The target is the hydrogenase maturation protease from a Limisphaerales bacterium.

Target sequence: MRCLVIGYGNPSRRDDGVGWFVIERLRDLRVWGIECVTAHQLEIEFADAVQGYDWVIFVDAAVDTQPGQVTVRELAPNVGLHAVSHFLTPEDVLGMCLAMHGKAPKGILISIGGADFDFGEGLTEVTQQAGEKVALALRNWLQHGKGRKSLIG

Starting minibinder sequence: MLKGLTDEEKIAAIYALAKRLVAEFIDDPDEMEKEKREVIKELSPEERDLFILLVRFLKRKRQ

Structure prediction before any mutation:
């Protein structure tokens, strides 16, 4: 089983960098059997790159939920011609992959509520704590096939 | 012929067109642009945007 974890967002906007934090924590925890990448935004190159994986996990920040709240959502590929006019969503990446290559990995979006999105580096404490819990839950899921529900709770 | 296709089928067809264009003309940029314009004439505005994006992507991938 091949798994790719993509943490994306802008680490120069405080809690918008939480996906990057999760990636750094996964690397520090030395989670085996996965590849981890960071990005500022999702681009068409990802639709090609995800082709080689069974699972792709996207991690970002959410502005519209309570700080520290974690939501976990299974993704359906979404294919539309309008996707190319804006930044890609995780569904767009999977949908483009499916259309371009005839298959797509299974996808999950983990969104972490942020408290502060002003210009600046570093996470608020509540967001950092949530990112740490997400990294640990991902490690457990990836190594043991458990923990998907714990990402919610 | 893209009429009657779903968006997924259109994306696949446009990707095939972009792959062919780039593979055939990568060493002749002037001819690539000429042929690109001919393909664009047959596409709707949204299809053109996708085609242009994919041609750029495939050119970058070869570099």
């Amino acid at each position: 089983m091949r798994c790719l974890v993509i943490g994306y967002g802008n680490p120069s906007r405080r809690d918008d960098g939480v996906g990057w934090f999760v990636i750094e924590r996964l690397r520090d925890l030395r989670v085996w059997g996965i590849e981890c990448v960071t990005a500022h935004q999702l681009e068409i190159e990802f639709a090609d790159a995800v082709q080689g994986y069974d699972w792709v996990i996207f991690v970002d920040a959410a502005v519209d939920t309570q700080p520290g709240q974690v939501t976990v959502r299974e993704l359906a590929p979404n294919v539309g011609l309008h996707a190319v006019s804006h930044f890609l969503t995780p569904e767009d990446v999977l949908g483009m992959c499916l259309a371009m290559h005839g298959k797509a990995p299974k996808g999950i979006l983990i969104s972490i509520g942020g408290a502060d999105f002003d210009f600046g580096e570093g996470l608020t404490e509540v967001t950092q704590q949530a990112g740490e819990k997400v990294a640990l839950a991902l490690r457990n899921w990836l190594q043991h096939g458990k923990g998907r529900k714990s990402l919610i709770g | 012929m893209l009429k009657g296709l779903t968006d997924e089928e259109k994306i696949a067809a446009i990707y095939a067109l972009a792959k062919r264009l780039v593979a055939e003309f990568i060493d002749d940029p002037d001819e690539m642009e000429k042929e690109k314009r001919e393909v664009i004439k047959e596409l709707s505005p949204e299809e053109r945007d996708l085609f242009i994006l994919l041609v750029r992507f495939l050119k970058r991938k070869r570099q």

Every structure and outcome here is computed rather than measured, with effects judged by comparing predicted interfaces.

Suppose the binder carries Ile11 to Met. Does it become a poorer binder? Yes, it is predicted to be poorer, so the starting design remains the template for further changes. Isoleucine, on the first helix, rests against the target's Val79, Met96 and Ala99. Methionine keeps these and adds Leu81, but binder Asp7 loses its hydrogen bond to that leucine's backbone, and binder Tyr15 loses target His101. The longer side chain may unsettle its neighbours.

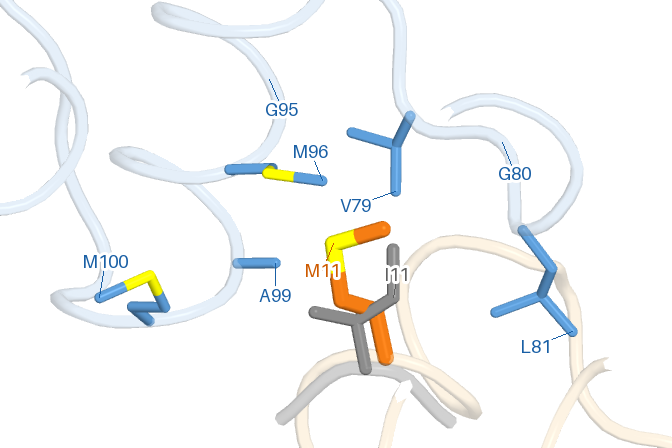
Ile11 to Met, with the old side chain gray, the new one orange, and target residues including Val79, Leu81, Met96 and Ala99 blue. Dashes in these pictures mark polar contacts in a single prediction; the text counts only contacts that most of the models share.

With Lys59 to Val, does binding drop? No, predicted binding climbs, and this variant becomes the template. Neither side chain at this third-helix position makes lasting contact with the target, although binder Leu54 now reaches target Met100. The benefit is presumably indirect, perhaps through a shift in how the helix sits.

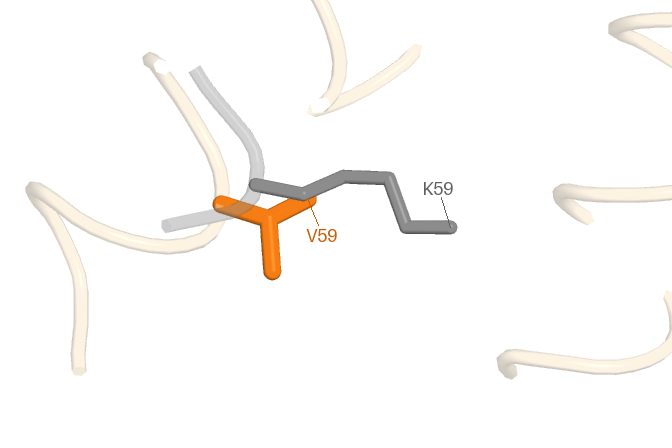
Lys59 to Val, with no target residue close enough to draw.

Is Glu8 to Asp deleterious to binding? Yes, it is predicted to be, and the template keeps Glu8. This first-helix glutamate lies against the target's Val79 and Ala99. Aspartate has the same charge but is one carbon shorter and only grazes them, which suggests that reach matters here. Binder Leu54 also loses target Met100, while binder Ile11 gains target Val79.

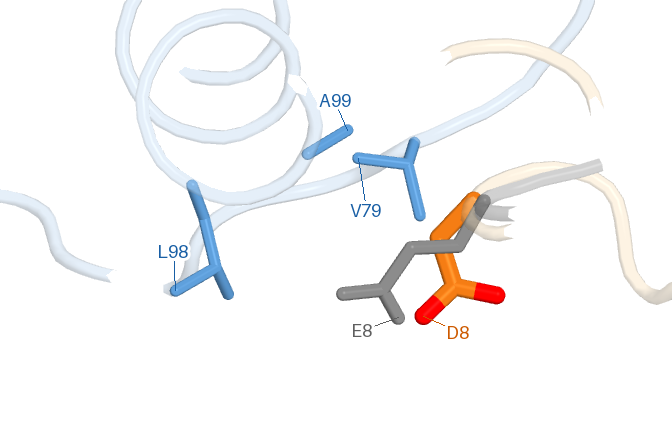
Glu8 to Asp beside target Val79, Leu98 and Ala99.

Is Tyr15 to Leu an upgrade or a downgrade? A large downgrade in predicted binding, so the tyrosine stays. From the first helix, its ring spans the target's Met100 and His101, whereas leucine reaches only Met100. Binder Glu8 and Leu54 also lose target Ala99 and Met100, respectively. A broad aromatic side chain seems to cover this patch in a way leucine cannot.

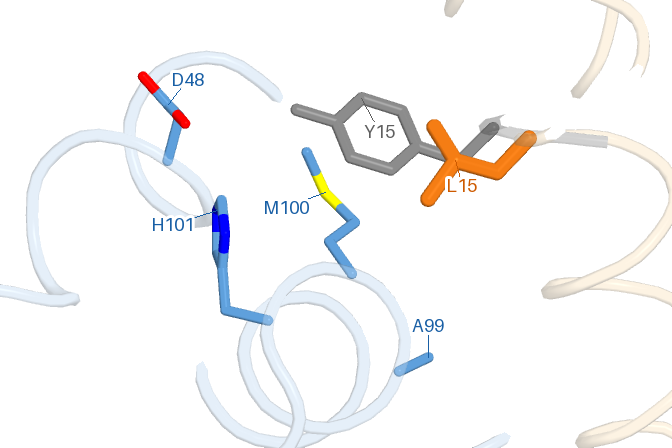
Tyr15 to Leu near target Asp48, Ala99, Met100 and His101.

Does Lys10 to Met leave the design binding better or worse than the template? Far worse, according to the prediction, and the replacement is dropped. Both side chains lean from the first helix onto target Leu81, though binder Asp7 stops packing against that leucine. Losing the positive charge may disturb the local arrangement, but the contacts hardly explain so large a fall.

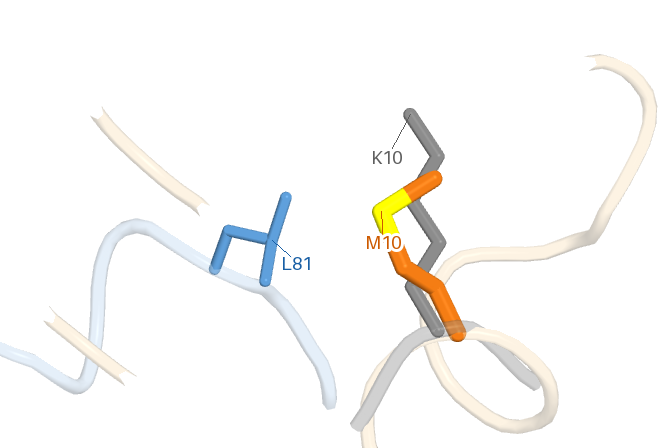
Lys10 to Met beside target Leu81.

Which better describes the Asp49 to Asn variant, a stronger binder than the template or a weaker one? A weaker one, as modelled, so Asp49 remains. This step swaps a charged group on the third helix for a neutral amide of similar size. Both only brush target Val84, and the contacts leave the loss unexplained.

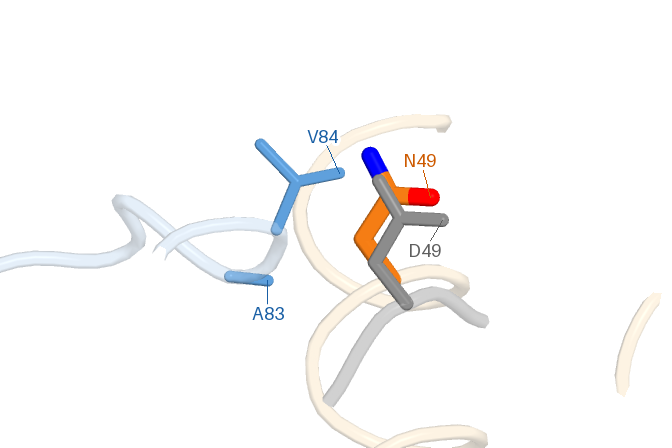
Asp49 to Asn near target Ala83 and Val84.

If Met1 to Ser is present, is the binder any poorer? No, it is predicted to be about as good as before, and the template is unchanged. The residue sits in a loop at the start of the chain, where neither methionine nor serine settles against the target.

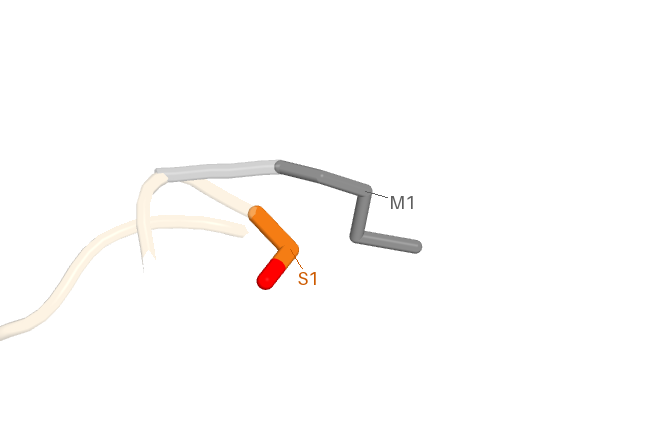
Met1 to Ser, with no target residue near enough to show.

Consider Leu54 to Tyr: does binding drop? Yes, predicted binding drops sharply, and leucine is retained. On the third helix, it nestles against the target's Ile44 and Met100. Tyrosine touches both and adds Met96, so the trouble is not a lost contact. More likely, a rigid ring with a polar hydroxyl fits badly among these greasy side chains.

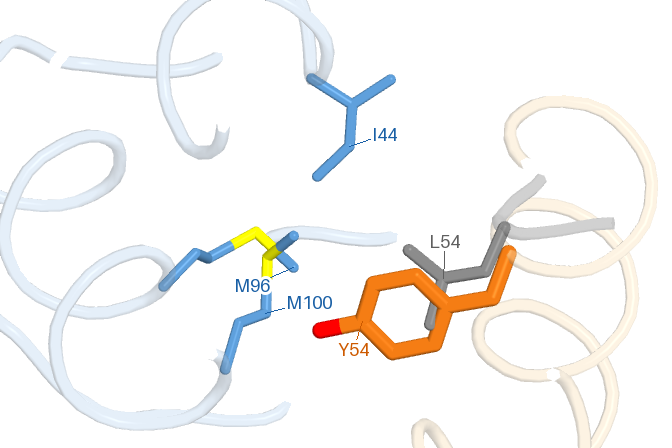
Leu54 to Tyr among target Ile44, Met96 and Met100.

Does Asp49 to Ile harm binding? No, its computed effect is neutral, and the template keeps aspartate. Isoleucine sits against target Val84, which aspartate only skims, and binder Leu50 gains target Leu81. Meanwhile, binder Leu53 and Phe57 both lose target Ile44, so gains and losses may cancel. Since isoleucine is uncharged too, charge alone is unlikely to explain the asparagine result.

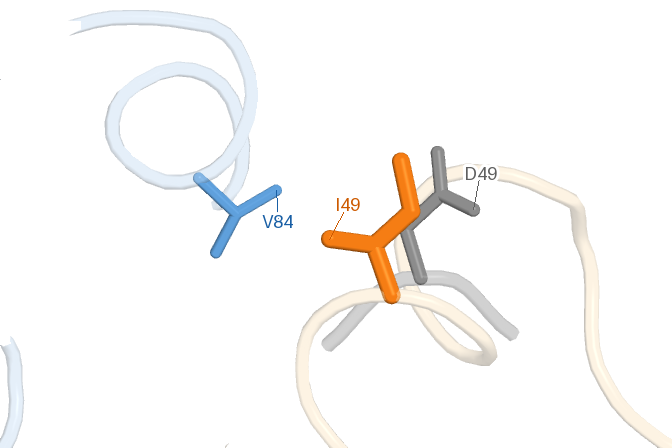
Asp49 to Ile beside target Val84.

For binding, is Lys61 to Ser an upgrade or a downgrade? A predicted downgrade, so it is not kept. Near the end of the third helix, lysine forms a salt bridge with target Asp48. Serine is short and uncharged and finds no lasting partner, making the missing charge pair the likely cause.

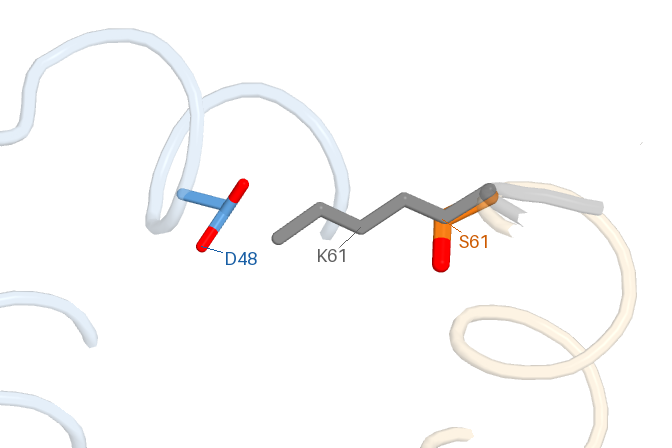
Lys61 to Ser near target Asp48.

And Lys10 to Ser, does that bind better or worse than the template? Worse, the prediction says, and Lys10 stays. Serine gives up lysine's contact with target Leu81. Yet methionine keeps that contact and suffers a larger loss, so touching Leu81 cannot be the whole story. Lysine's combination of a long stem and a charged tip may be what suits the site.

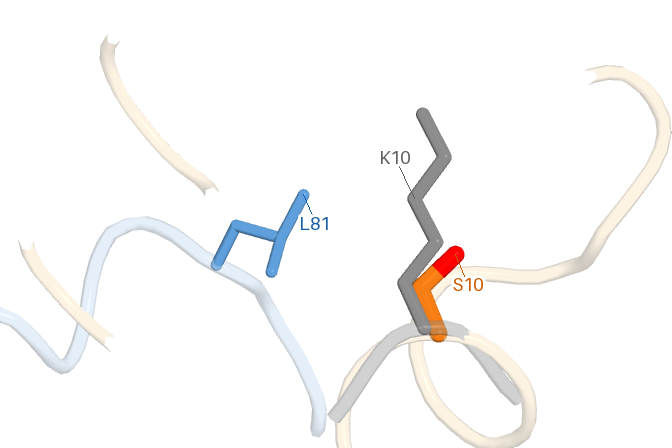
Lys10 to Ser near target Leu81.

Is the Glu46 to Phe variant a stronger binder or a weaker one? A much weaker one in the prediction, and it is set aside. Both side chains, on the third helix, make only glancing contact with the target's Leu81 and Val84, which does not explain the result. Possibly this edge of the interface suits a charged group better than an oily ring.

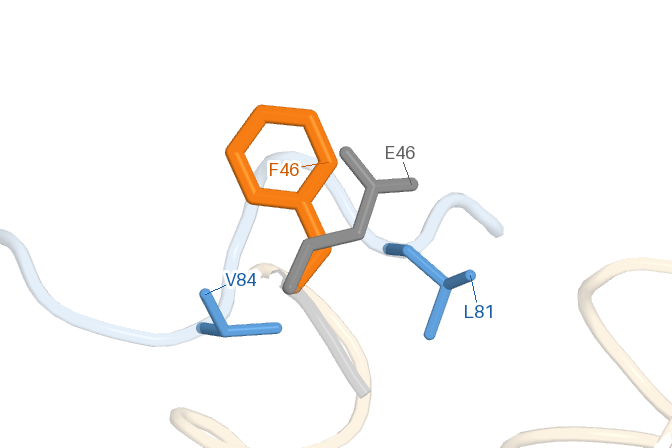
Glu46 to Phe near target Leu81 and Val84.

Suppose the replacement is Leu50 to Val. Does that make a poorer binder? No, a better one is predicted, and Val50 joins Val59 in the template. Leucine at this third-helix position meets target Val84, while valine meets both Val84 and Leu81. Binder Glu8 also gains target Leu98. The more compact hydrophobic side chain may let the two surfaces settle together more closely.

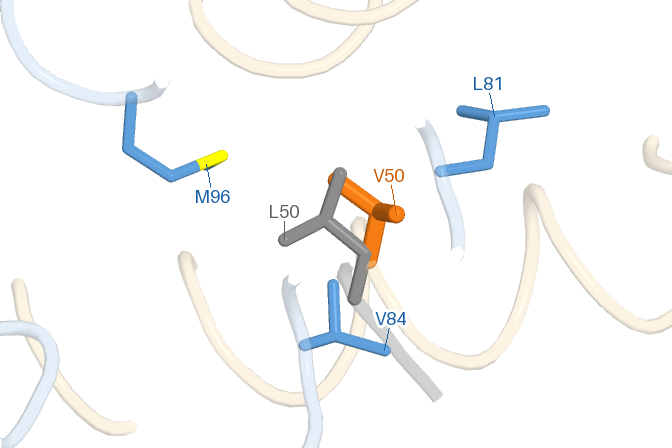
Leu50 to Val among target Leu81, Val84 and Met96.

Now judge Val50 to Ala: does binding drop? Yes, it is expected to drop, so valine stays. Alanine holds target Val84 but loses Leu81. Binder Ile11 and Glu46 pick up contacts, but binder Glu8, Lys10 and Tyr15 part from target Val79, Leu81 and His101, respectively. A lone methyl group appears too small for the space.

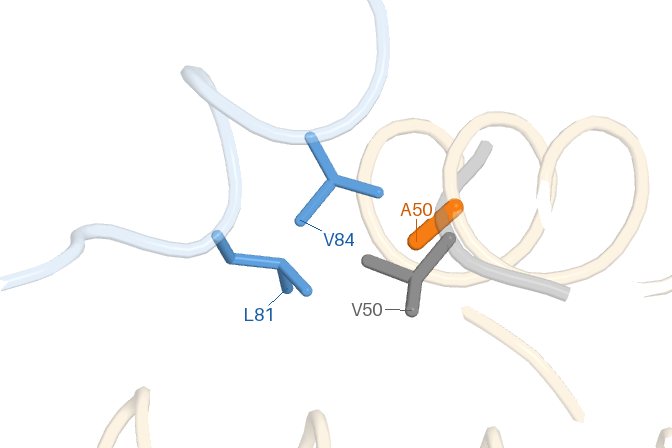
Val50 to Ala beside target Leu81 and Val84.

Is Val50 to Trp deleterious? Yes, modelled binding suffers, and the template stands. Tryptophan keeps valine's target partners, Leu81 and Val84, adds Val79, Ala83 and Met96, and forms a hydrogen bond to the Leu81 backbone. Among other shifts, however, binder Ile11 loses target Leu81 and Met96. The big ring may win its contacts by displacing a neighbour that fits better.

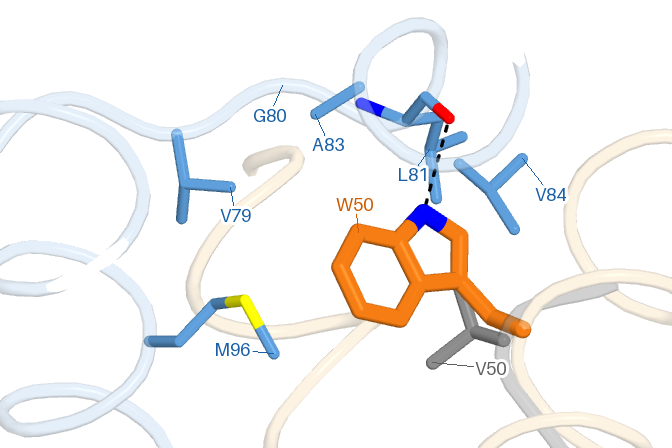
Val50 to Trp among target Val79, Leu81, Ala83, Val84 and Met96.

Does Glu8 to Tyr count as an upgrade or a downgrade? A downgrade in computed binding, so this step is not carried forward. Glutamate now lies along the target's Val79, Leu98 and Ala99. Tyrosine keeps the latter two and hydrogen bonds to the Leu98 backbone, but leaves Val79 to binder Ile11. As with aspartate, binder Leu54 loses target Met100, hinting that glutamate helps seat the wider interface.

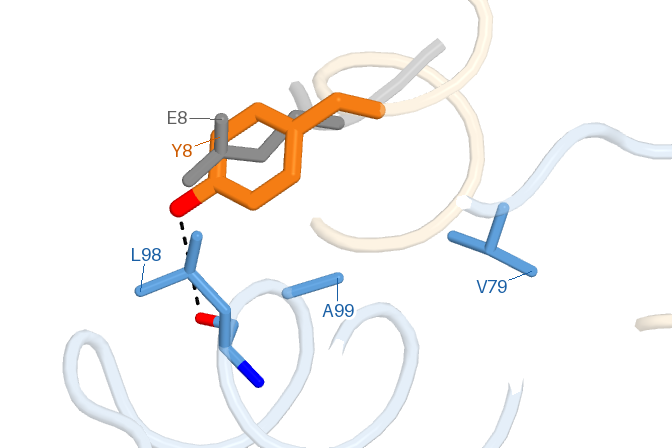
Glu8 to Tyr beside target Val79, Leu98 and Ala99.

Does Arg37 to Gln leave binding better or worse? Neither, as predicted binding looks about equal, and arginine is kept. The position is on the second helix, where neither side chain engages the target, which probably explains why losing the charge matters so little.

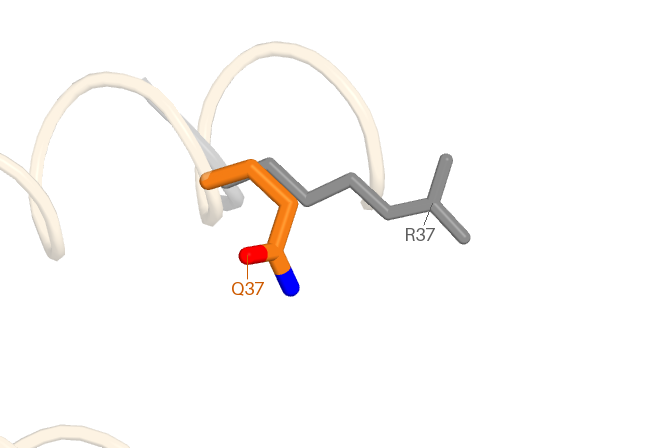
Arg37 to Gln, with no target residue within drawing range.

Which does Ile40 to Met give, a stronger binder or a weaker one? Neither, since it is predicted to bind equivalently, and the template stays as it is. This step exchanges one hydrophobic residue for another on the second helix, with no persistent target contact before or after.

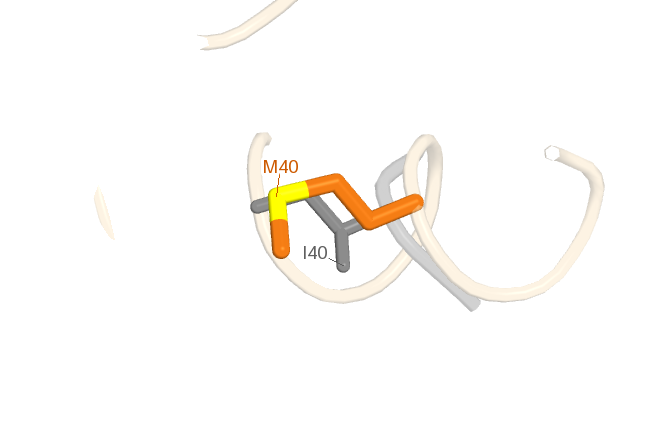
Ile40 to Met, with no target residue close enough to appear.

The best design overall carries Lys59 to Val and Leu50 to Val. It is predicted to bind far better than the starting design, and its interface is modelled with confidence.

Final sequence: MLKGLTDEEKIAAIYALAKRLVAEFIDDPDEMEKEKREVIKELSPEERDVFILLVRFLVRKRQ

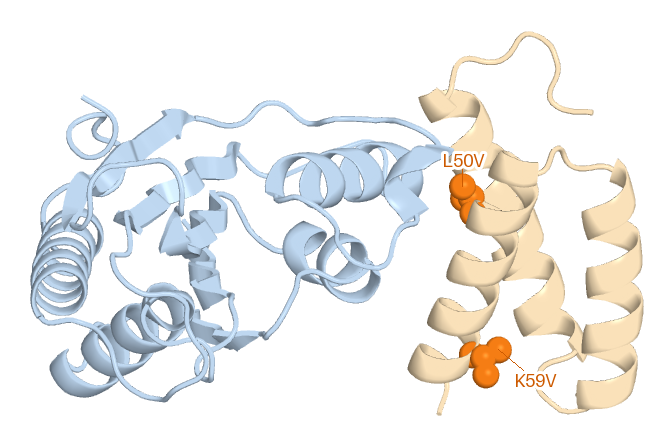
The final complex, with the target pale blue, the binder pale orange, and the binder's Val50 and Val59 as orange spheres.

For this target, the predictions favor a binder that lays two helices over a largely hydrophobic surface. On the first helix, Asp7 hydrogen bonds to the backbone of target Leu81, and branched Ile11 fits against the target's Leu81, Met96 and Ala99. Aromatic Tyr15 covers target Met100 and His101, while the binder's long, charged Glu8 and Lys10 outperform the alternatives tried.

On the third helix, the predictions favor compact Val50 against target Leu81 and Val84, and aliphatic Leu54 against target Ile44 and Met100. Binder Leu53 and Phe57 also cover Ile44, and binder Arg60 and Lys61 bring positive charges to target Glu45 and Asp48, although of those four binder residues only Lys61 is tested. The binder also does better with glutamate than phenylalanine at 46, and with valine than lysine at 59, outside the contact surface.

The changes to avoid, by these predictions, are bulky rings at binder positions 8, 46, 50 and 54, methionine at 10 or 11, asparagine at 49, and side chains too short to reach their partners at 8, 10, 15, 50 and 61. Extra contacts alone are a poor guide, because the modelled interface seems to reward a side chain that fits its space without disturbing its neighbours.